Side-chain substitutions in a minibinder against a DUF3243 protein

The target is a DUF3243 domain-containing protein from Bacillaceae, and the starting design is an 86-residue minibinder. All structures and outcomes described here are predicted by modelling, without any experimental test.

Target sequence: MSVLDNWDQWKGFLGERLNAADSKGLDGNSINEMAYRIGDYLANEVEARNPEERVLADLWKVADEQEQHTIANLMLKIVQHK

Starting design: SKKEKIIERLTTFTFKIRKNGKASQSQLASAINAAIDFIIENADDDDDDVEVIYYADFYTEKVSSDGDGDEYYLVVKVYKVIKKKQ

Here is the predicted structure of the unmutated complex.
């Protein structure tokens, strides 16, 4: 199975990579924009593999651009908080 | 003060994906790693009077061929945006 088959693995992957970027000095605005762009592609061009991803994709598709940035920011808080 | 915004494309990565035009989550993970690794290795120090944002844009590109079906790619373009602070 892929490393992203379940929600915990997906969160772990994103958290590890985005925390590494933060530790290397990539600023928060850059990290927020990356999260937004990843979310947009995931919602539209990737087959959802778990119920959690399906819920996020459904929210993303009804959200406007500002709401999508808010969702991305909330997801960053989740994956970067211990 | 003037509003100046500079958008620079730093690099492009491409990944061949399935013929249905949908990337797997592993392919997206590879694209994310490529973009983040590149940004980490190539981000510059900047003046305090500018705002700098790095991001990657992810999209599917269809490439038509003569005679045999279409191929699809996950394309990742990495950008630097420089905006003068107000």
């Amino acid at each position: 199975m892929s490393v992203l088959d379940n929600w915990d693995q997906w969160k772990g992957f994103l958290g590890e990579r985005l925390n590494a970027a933060d530790s290397k000095g990539l600023d928060g605005n850059s990290i927020n924009e990356m999260a937004y762009r990843i979310g947009d592609y995931l919602a539209n061009e990737v087959e959802a593999r778990n119920p959690e991803e399906r819920v996020l994709a459904d929210l993303w598709k009804v959200a406007d651009e500002q709401e999508q940035h808010t969702i991305a920011n909330l997801m960053l808080k989740i994956v970067q908080h211990k | 003060s003037k509003k100046e915004k500079i958008i620079e494309r730093l690099t492009t990565f491409t990944f061949k994906i399935r013929k249905n035009g949908k990337a797997s989550q592993s392919q997206l993970a590879s694209a994310i790693n490529a973009a983040i690794d590149f940004i980490i290795e190539n981000a510059d120090d900047d003046d305090d009077d500018v705002e700098v944002i790095y991001y990657a844009d992810f999209y599917t590109e269809k490439v038509s061929s003569d005679g045999d079906g279409d191929e699809y790619y996950l394309v990742v373009k990495v950008y630097k945006v420089i905006k003068k602070k107000q």

The binder meets a largely helical surface with its first helix and second strand. On the helix, Leu28 and Ile32 lie against a hydrophobic patch that includes the target's Trp10, Phe13 and Ile38, and Gln25 reaches toward the target's Arg49 and Glu53. The strand runs along the target helix bearing Met34, Arg37 and Tyr41, all of which the binder's Phe58 touches. A binder loop containing Arg18 and Lys22 meets the target from Asn44 to Glu47.

Each mutant carries one substitution and is compared with the reference, the best design up to that point.

1. Changing leucine 74 to phenylalanine, on the binder's third strand, is predicted to weaken binding. Both side chains rest against the target's Tyr41, so the ring finds no new partner. Meanwhile the binder's Arg18 loses its salt bridge to the target's Glu47, and its Lys22 lets go of the target's Asn44 and Glu45. The extra bulk may displace that loop, and Leu74 stays.

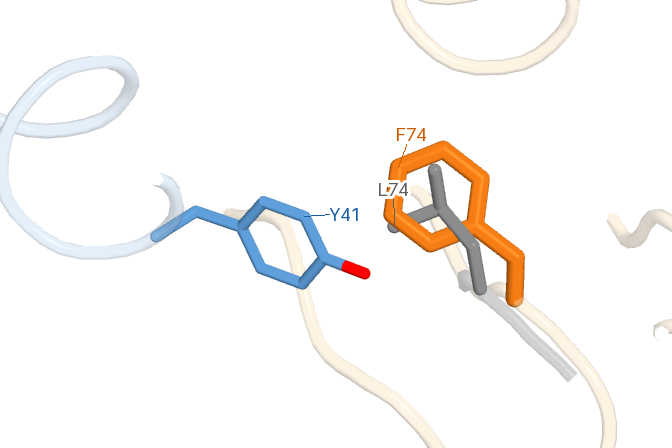
Leucine 74 to phenylalanine beside the target's Tyr41, with the old side chain in gray, the new one in orange and target residues in blue. Throughout, dashed lines are the polar contacts of just the one model drawn; a bond that most other predictions lack is treated as absent in the text.

2. The substitution of valine 52 to tyrosine, on the second strand, is predicted to be tolerated. Like valine, the tyrosine only grazes the target's Asp27 and Ser30. Its size adds nothing to the interface, and the reference is unchanged.

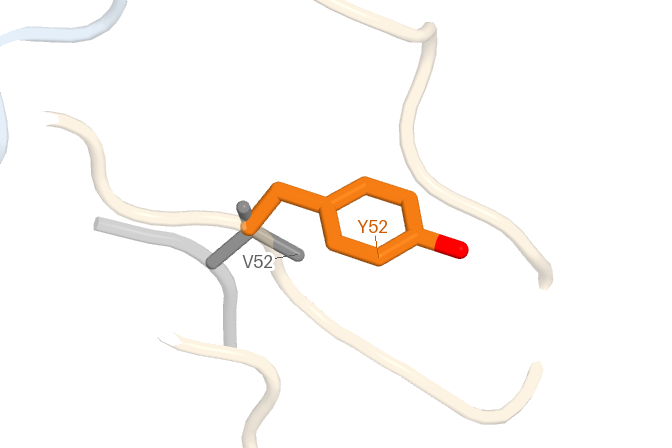
Valine 52 to tyrosine, with no target residue near enough to be drawn.

3. With arginine 18 to proline, the mutant scores level with the reference. The loop gives up its salt bridge to the target's Glu47, and proline makes no lasting contact in return. That charge pair appears dispensable, though Arg18 is retained.

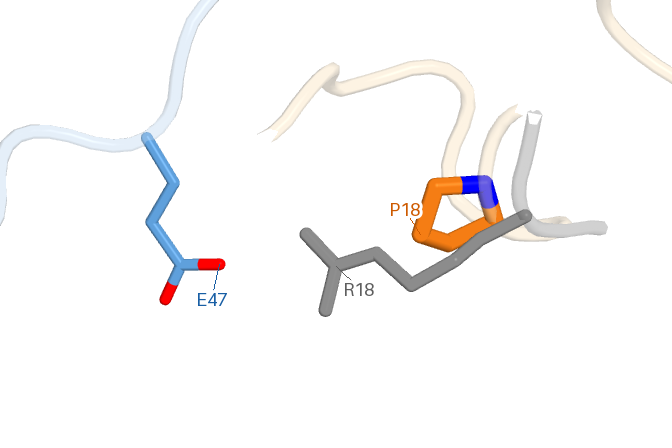
Arginine 18 to proline, shown with the target's Glu47.

4. For threonine 60 to asparagine, on the second strand, the predicted effect is neutral. Threonine hydrogen-bonds to the target's Tyr41, while asparagine bonds to and lies against both Tyr41 and Glu45. Elsewhere, the binder's Lys22 and Ala23 lose hydrogen bonds to the target backbone, and its Leu28 leaves the target's Val46. Gains and losses may cancel, and Thr60 remains.

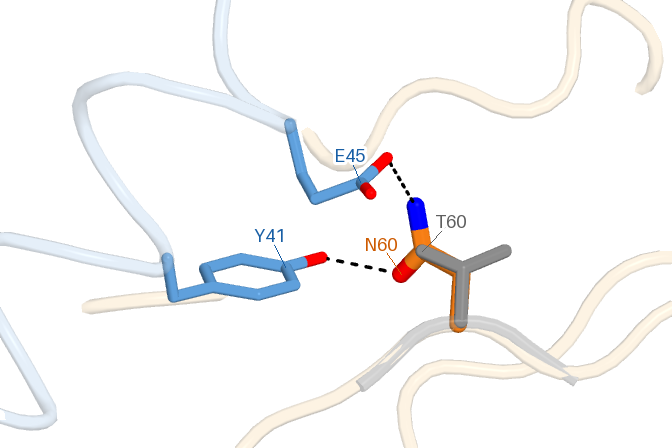
Threonine 60 to asparagine next to the target's Tyr41 and Glu45.

5. Taking isoleucine 36 to tryptophan, on the first helix, leaves predicted binding about the same. Isoleucine leans on the target's Arg17. Tryptophan keeps that contact, hydrogen-bonds to the same residue's backbone and spreads onto the target's Ala21, Met34 and Ile38. The contacts do not explain why this brings no benefit, and the substitution is not kept.

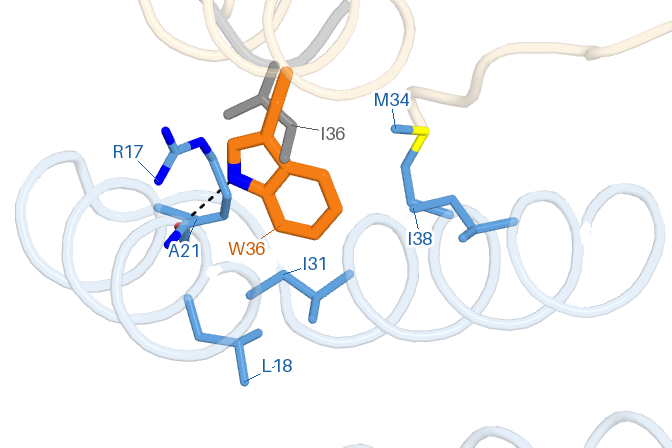
Isoleucine 36 to tryptophan among target residues including Arg17, Ala21, Met34 and Ile38.

6. Changing leucine 28 to phenylalanine, on the first helix, is predicted to strengthen binding. Leucine sits among the target's Trp10, Tyr41, Leu42 and Val46, and phenylalanine holds all of these while also reaching Ile38. The ring probably fills this hydrophobic pocket more completely, and it suits the aromatic walls. This mutant becomes the reference.

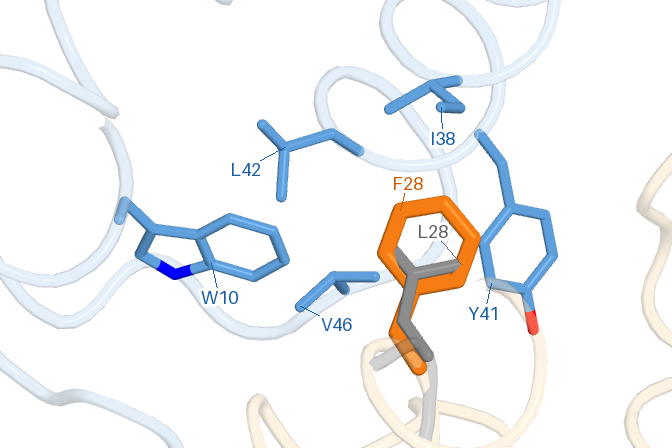
Leucine 28 to phenylalanine with the target's Trp10, Ile38, Tyr41, Leu42 and Val46.

7. The loop substitution lysine 22 to arginine makes no appreciable predicted difference. Arginine preserves the hydrogen bond to the backbone of the target's Asn44 and the contact with Glu45, and extends to Glu47. The binder's Asn20 also bonds to that glutamate, and its Ile40 meets the target's Ala20. Either positive side chain seems to suit this acidic stretch, and Lys22 stays.

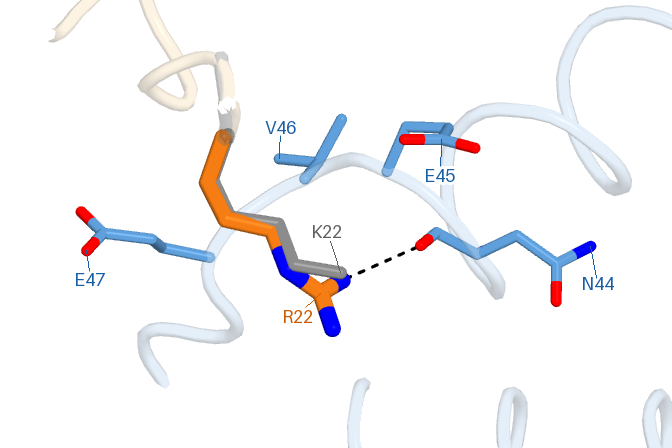
Lysine 22 to arginine alongside the target's Asn44, Glu45, Val46 and Glu47.

8. With alanine 56 to tyrosine, on the second strand, the predicted effect is negative. Alanine touches the target's Met34, and tyrosine adds Ser30 and Glu33. However, the binder's Glu51 and Ile53 both lose the target's Asn29, and contacts along the binder's helix shift. The ring may wedge the strand away from its original seat, so Ala56 is kept.

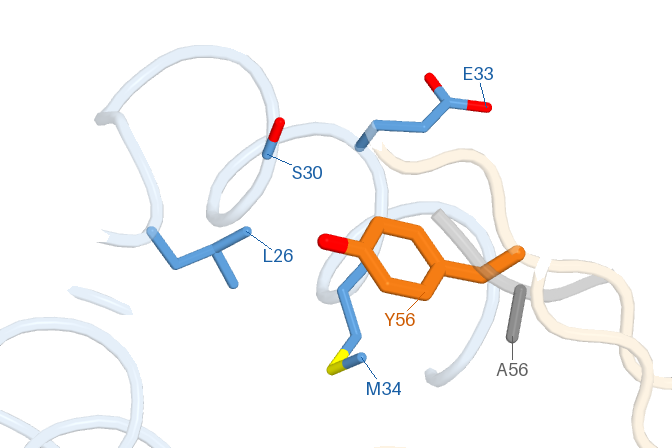
Alanine 56 to tyrosine near the target's Leu26, Ser30, Glu33 and Met34.

9. The mutant carrying phenylalanine 58 to isoleucine scores far below the reference. On the second strand, phenylalanine lies across the target's Arg37, Ile38 and Tyr41. Isoleucine no longer reaches Arg37, and the binder's Thr60 loses a hydrogen bond that it makes to the target's Glu45 in the current reference. A short, branched side chain probably cannot cover this face of the helix as a flat ring does. Phe58 remains.

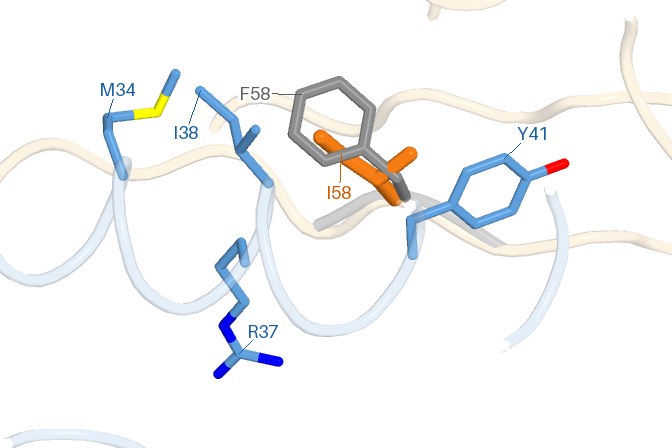
Phenylalanine 58 to isoleucine against the target's Met34, Arg37, Ile38 and Tyr41.

10. Changing glutamine 25 to histidine, on the first helix, is predicted to be advantageous. Glutamine touches the target's Leu4, Trp10 and Arg49, with hydrogen bonds to Trp10, Glu53 and the Glu47 backbone. Histidine trades the bonds to Trp10 and Glu47 for one to Asp5, keeps the bond to Glu53, and extends the packing to Val46 and Glu53. Its polar ring plausibly suits a site that mixes acidic and hydrophobic groups. The reference now carries both His25 and Phe28.

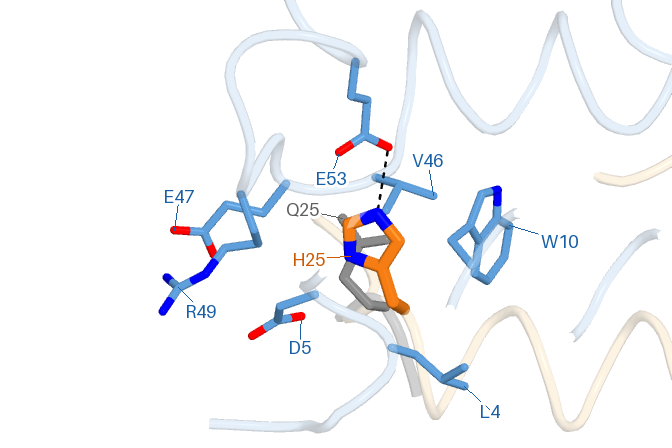
Glutamine 25 to histidine with target residues including Leu4, Asp5, Trp10, Arg49 and Glu53.

11. The substitution of aspartate 57 to glutamate, on the second strand, has a neutral predicted effect. Both acids form a salt bridge with the target's Arg37, whose flexible side chain can presumably accommodate either length. Asp57 stays.

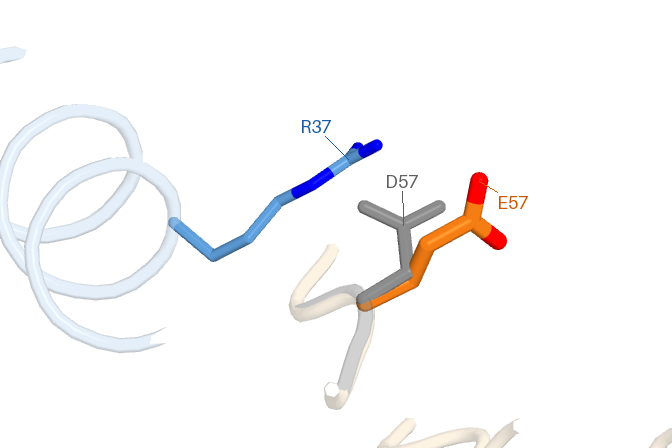
Aspartate 57 to glutamate opposite the target's Arg37.

12. Tried on the present reference, threonine 60 to asparagine again scores about level. Here threonine already hydrogen-bonds to the target's Tyr41 and Glu45, so asparagine only adds some packing against the same partners. Either small polar residue seems adequate, and Thr60 is retained.

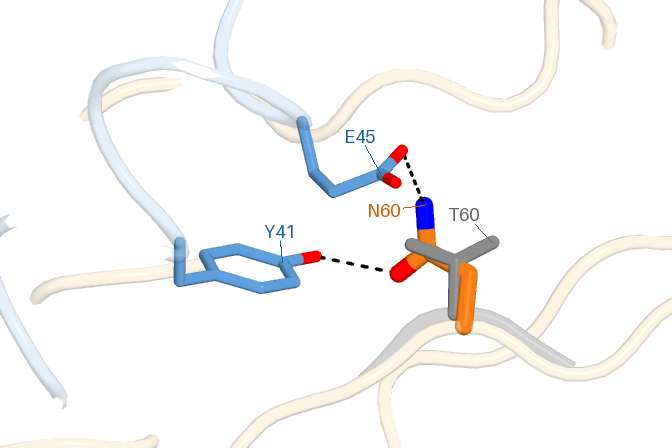
Threonine 60 to asparagine in the later reference, with the target's Tyr41 and Glu45.

13. Shortening asparagine 33 to serine, on the first helix, is predicted to be tolerated. Asparagine rests on the target's Phe13, whereas serine just brushes Phe13 and Arg17. The lost contact appears to contribute little, and the reference stands.

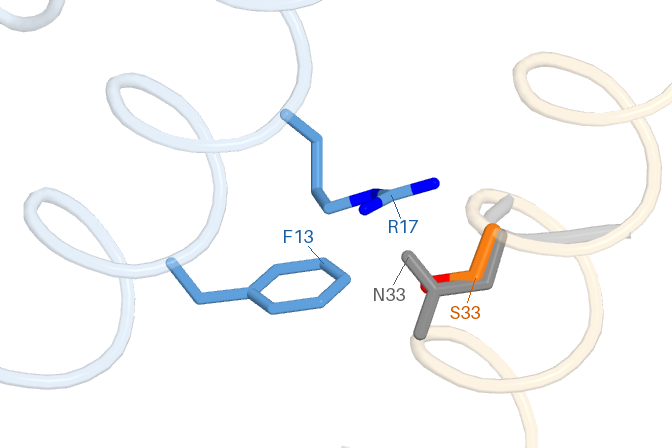
Asparagine 33 to serine near the target's Phe13 and Arg17.

14. With alanine 35 to isoleucine, on the same helix, the mutant is less likely to bind, by the model. Alanine hardly reaches the target's Met34. Isoleucine presses against it, but the binder's Ala56 and Phe58 both lose their contact with that methionine. The new bulk seems to compete with the strand for the same surface, and Ala35 stays.

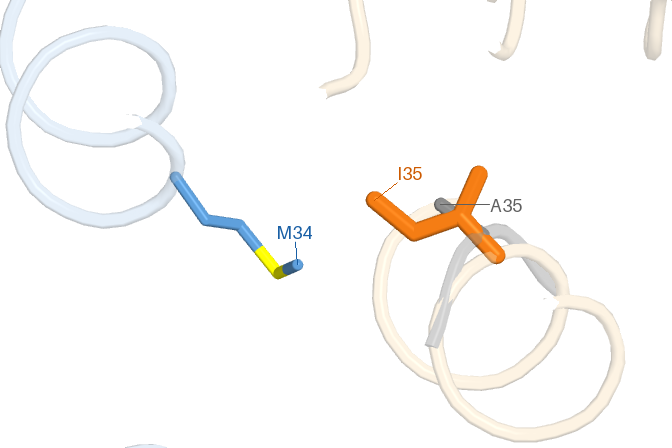
Alanine 35 to isoleucine beside the target's Met34.

15. Changing alanine 43 to lysine, in a binder loop, neither strengthens nor weakens predicted binding. Alanine has no persistent partner, while lysine hydrogen-bonds to the backbone of the target's Lys24 and touches Gly25. Such peripheral contacts may barely repay the cost of ordering a long side chain, and the substitution is dropped.

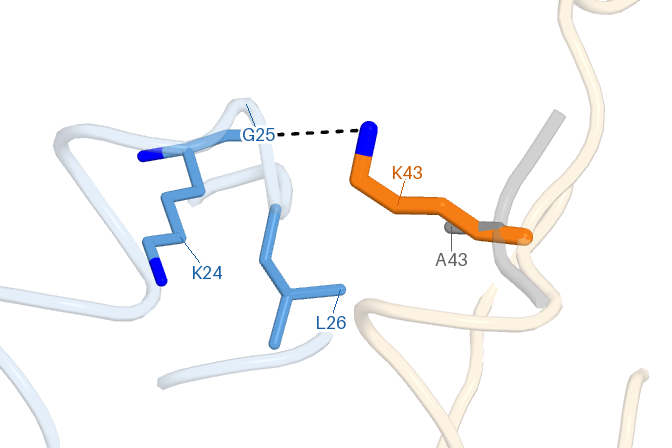
Alanine 43 to lysine by the target's Lys24, Gly25 and Leu26.

16. The mutant with serine 26 to aspartate, on the first helix, scores on a par with the reference. Serine skims the target's Ser2 and Leu4, and aspartate forms a hydrogen bond to Ser2. So close to the end of the target chain, that bond probably does little more than replace one to water. Ser26 remains.

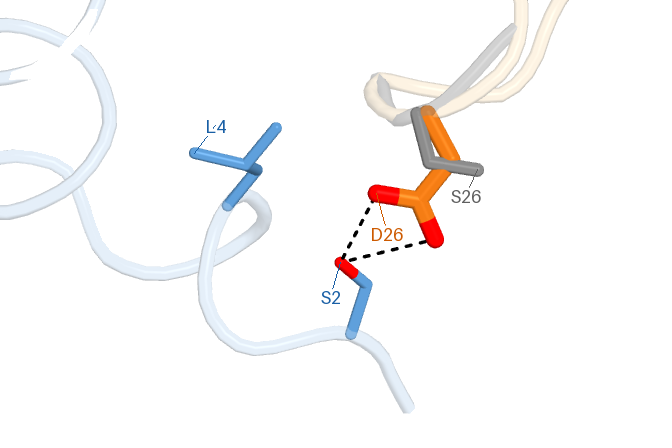
Serine 26 to aspartate with the target's Ser2 and Leu4.

17. For asparagine 33 to aspartate, predicted binding is essentially unchanged. Aspartate keeps the contact with the target's Phe13 and adds packing and a salt bridge with Arg17. Together with the serine mutant, this suggests that the position is permissive among small polar residues. Asn33 is kept.

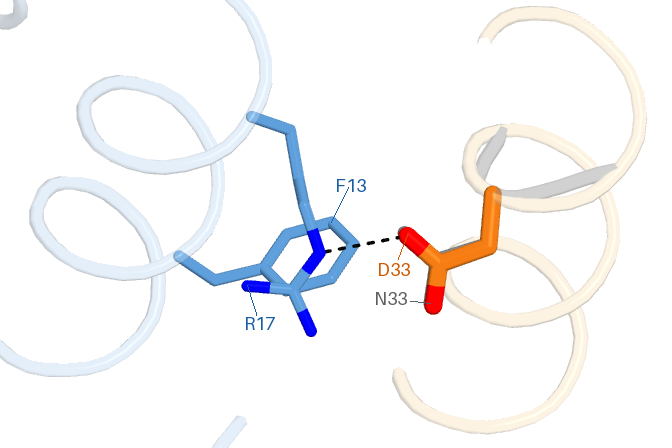
Asparagine 33 to aspartate facing the target's Phe13 and Arg17.

The best design overall carries leucine 28 to phenylalanine and glutamine 25 to histidine. It scores far above the starting design, and its interface is predicted with confidence.

Final design: SKKEKIIERLTTFTFKIRKNGKASHSQFASAINAAIDFIIENADDDDDDVEVIYYADFYTEKVSSDGDGDEYYLVVKVYKVIKKKQ

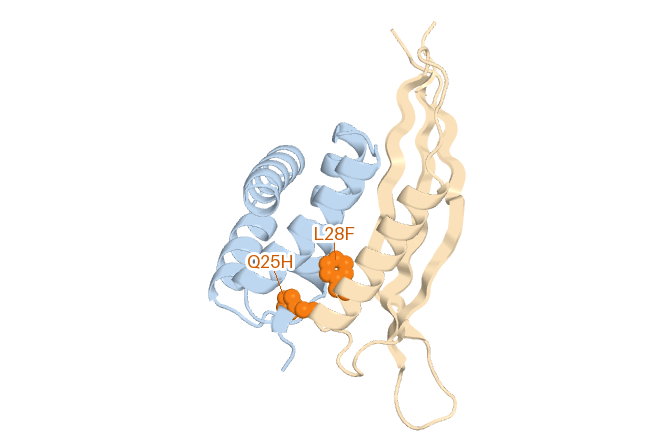
The whole final complex, with the target in pale blue, the binder in pale orange and the side chains that differ from the start as orange spheres.

The predictions favor a binder built around rings at positions 25, 28 and 58. Phe28 fills the hydrophobic pocket between the target's Trp10 and Tyr41. His25 packs nearby while hydrogen-bonding to the target's Asp5 and Glu53. Phe58 covers the target helix from Met34 to Tyr41, and replacing it with isoleucine is the most damaging change modelled.

Around these, the predictions favor close-fitting side chains: alanine at binder positions 35 and 56, near the target's Met34, and leucine at 74, beside its Tyr41. Extra bulk is best avoided there, since it appears to cost neighboring residues their contacts. Binder positions 18, 22, 26, 33, 36, 43, 52, 57 and 60 accept the alternatives tried, but added hydrogen bonds or salt bridges among them bring no predicted gain.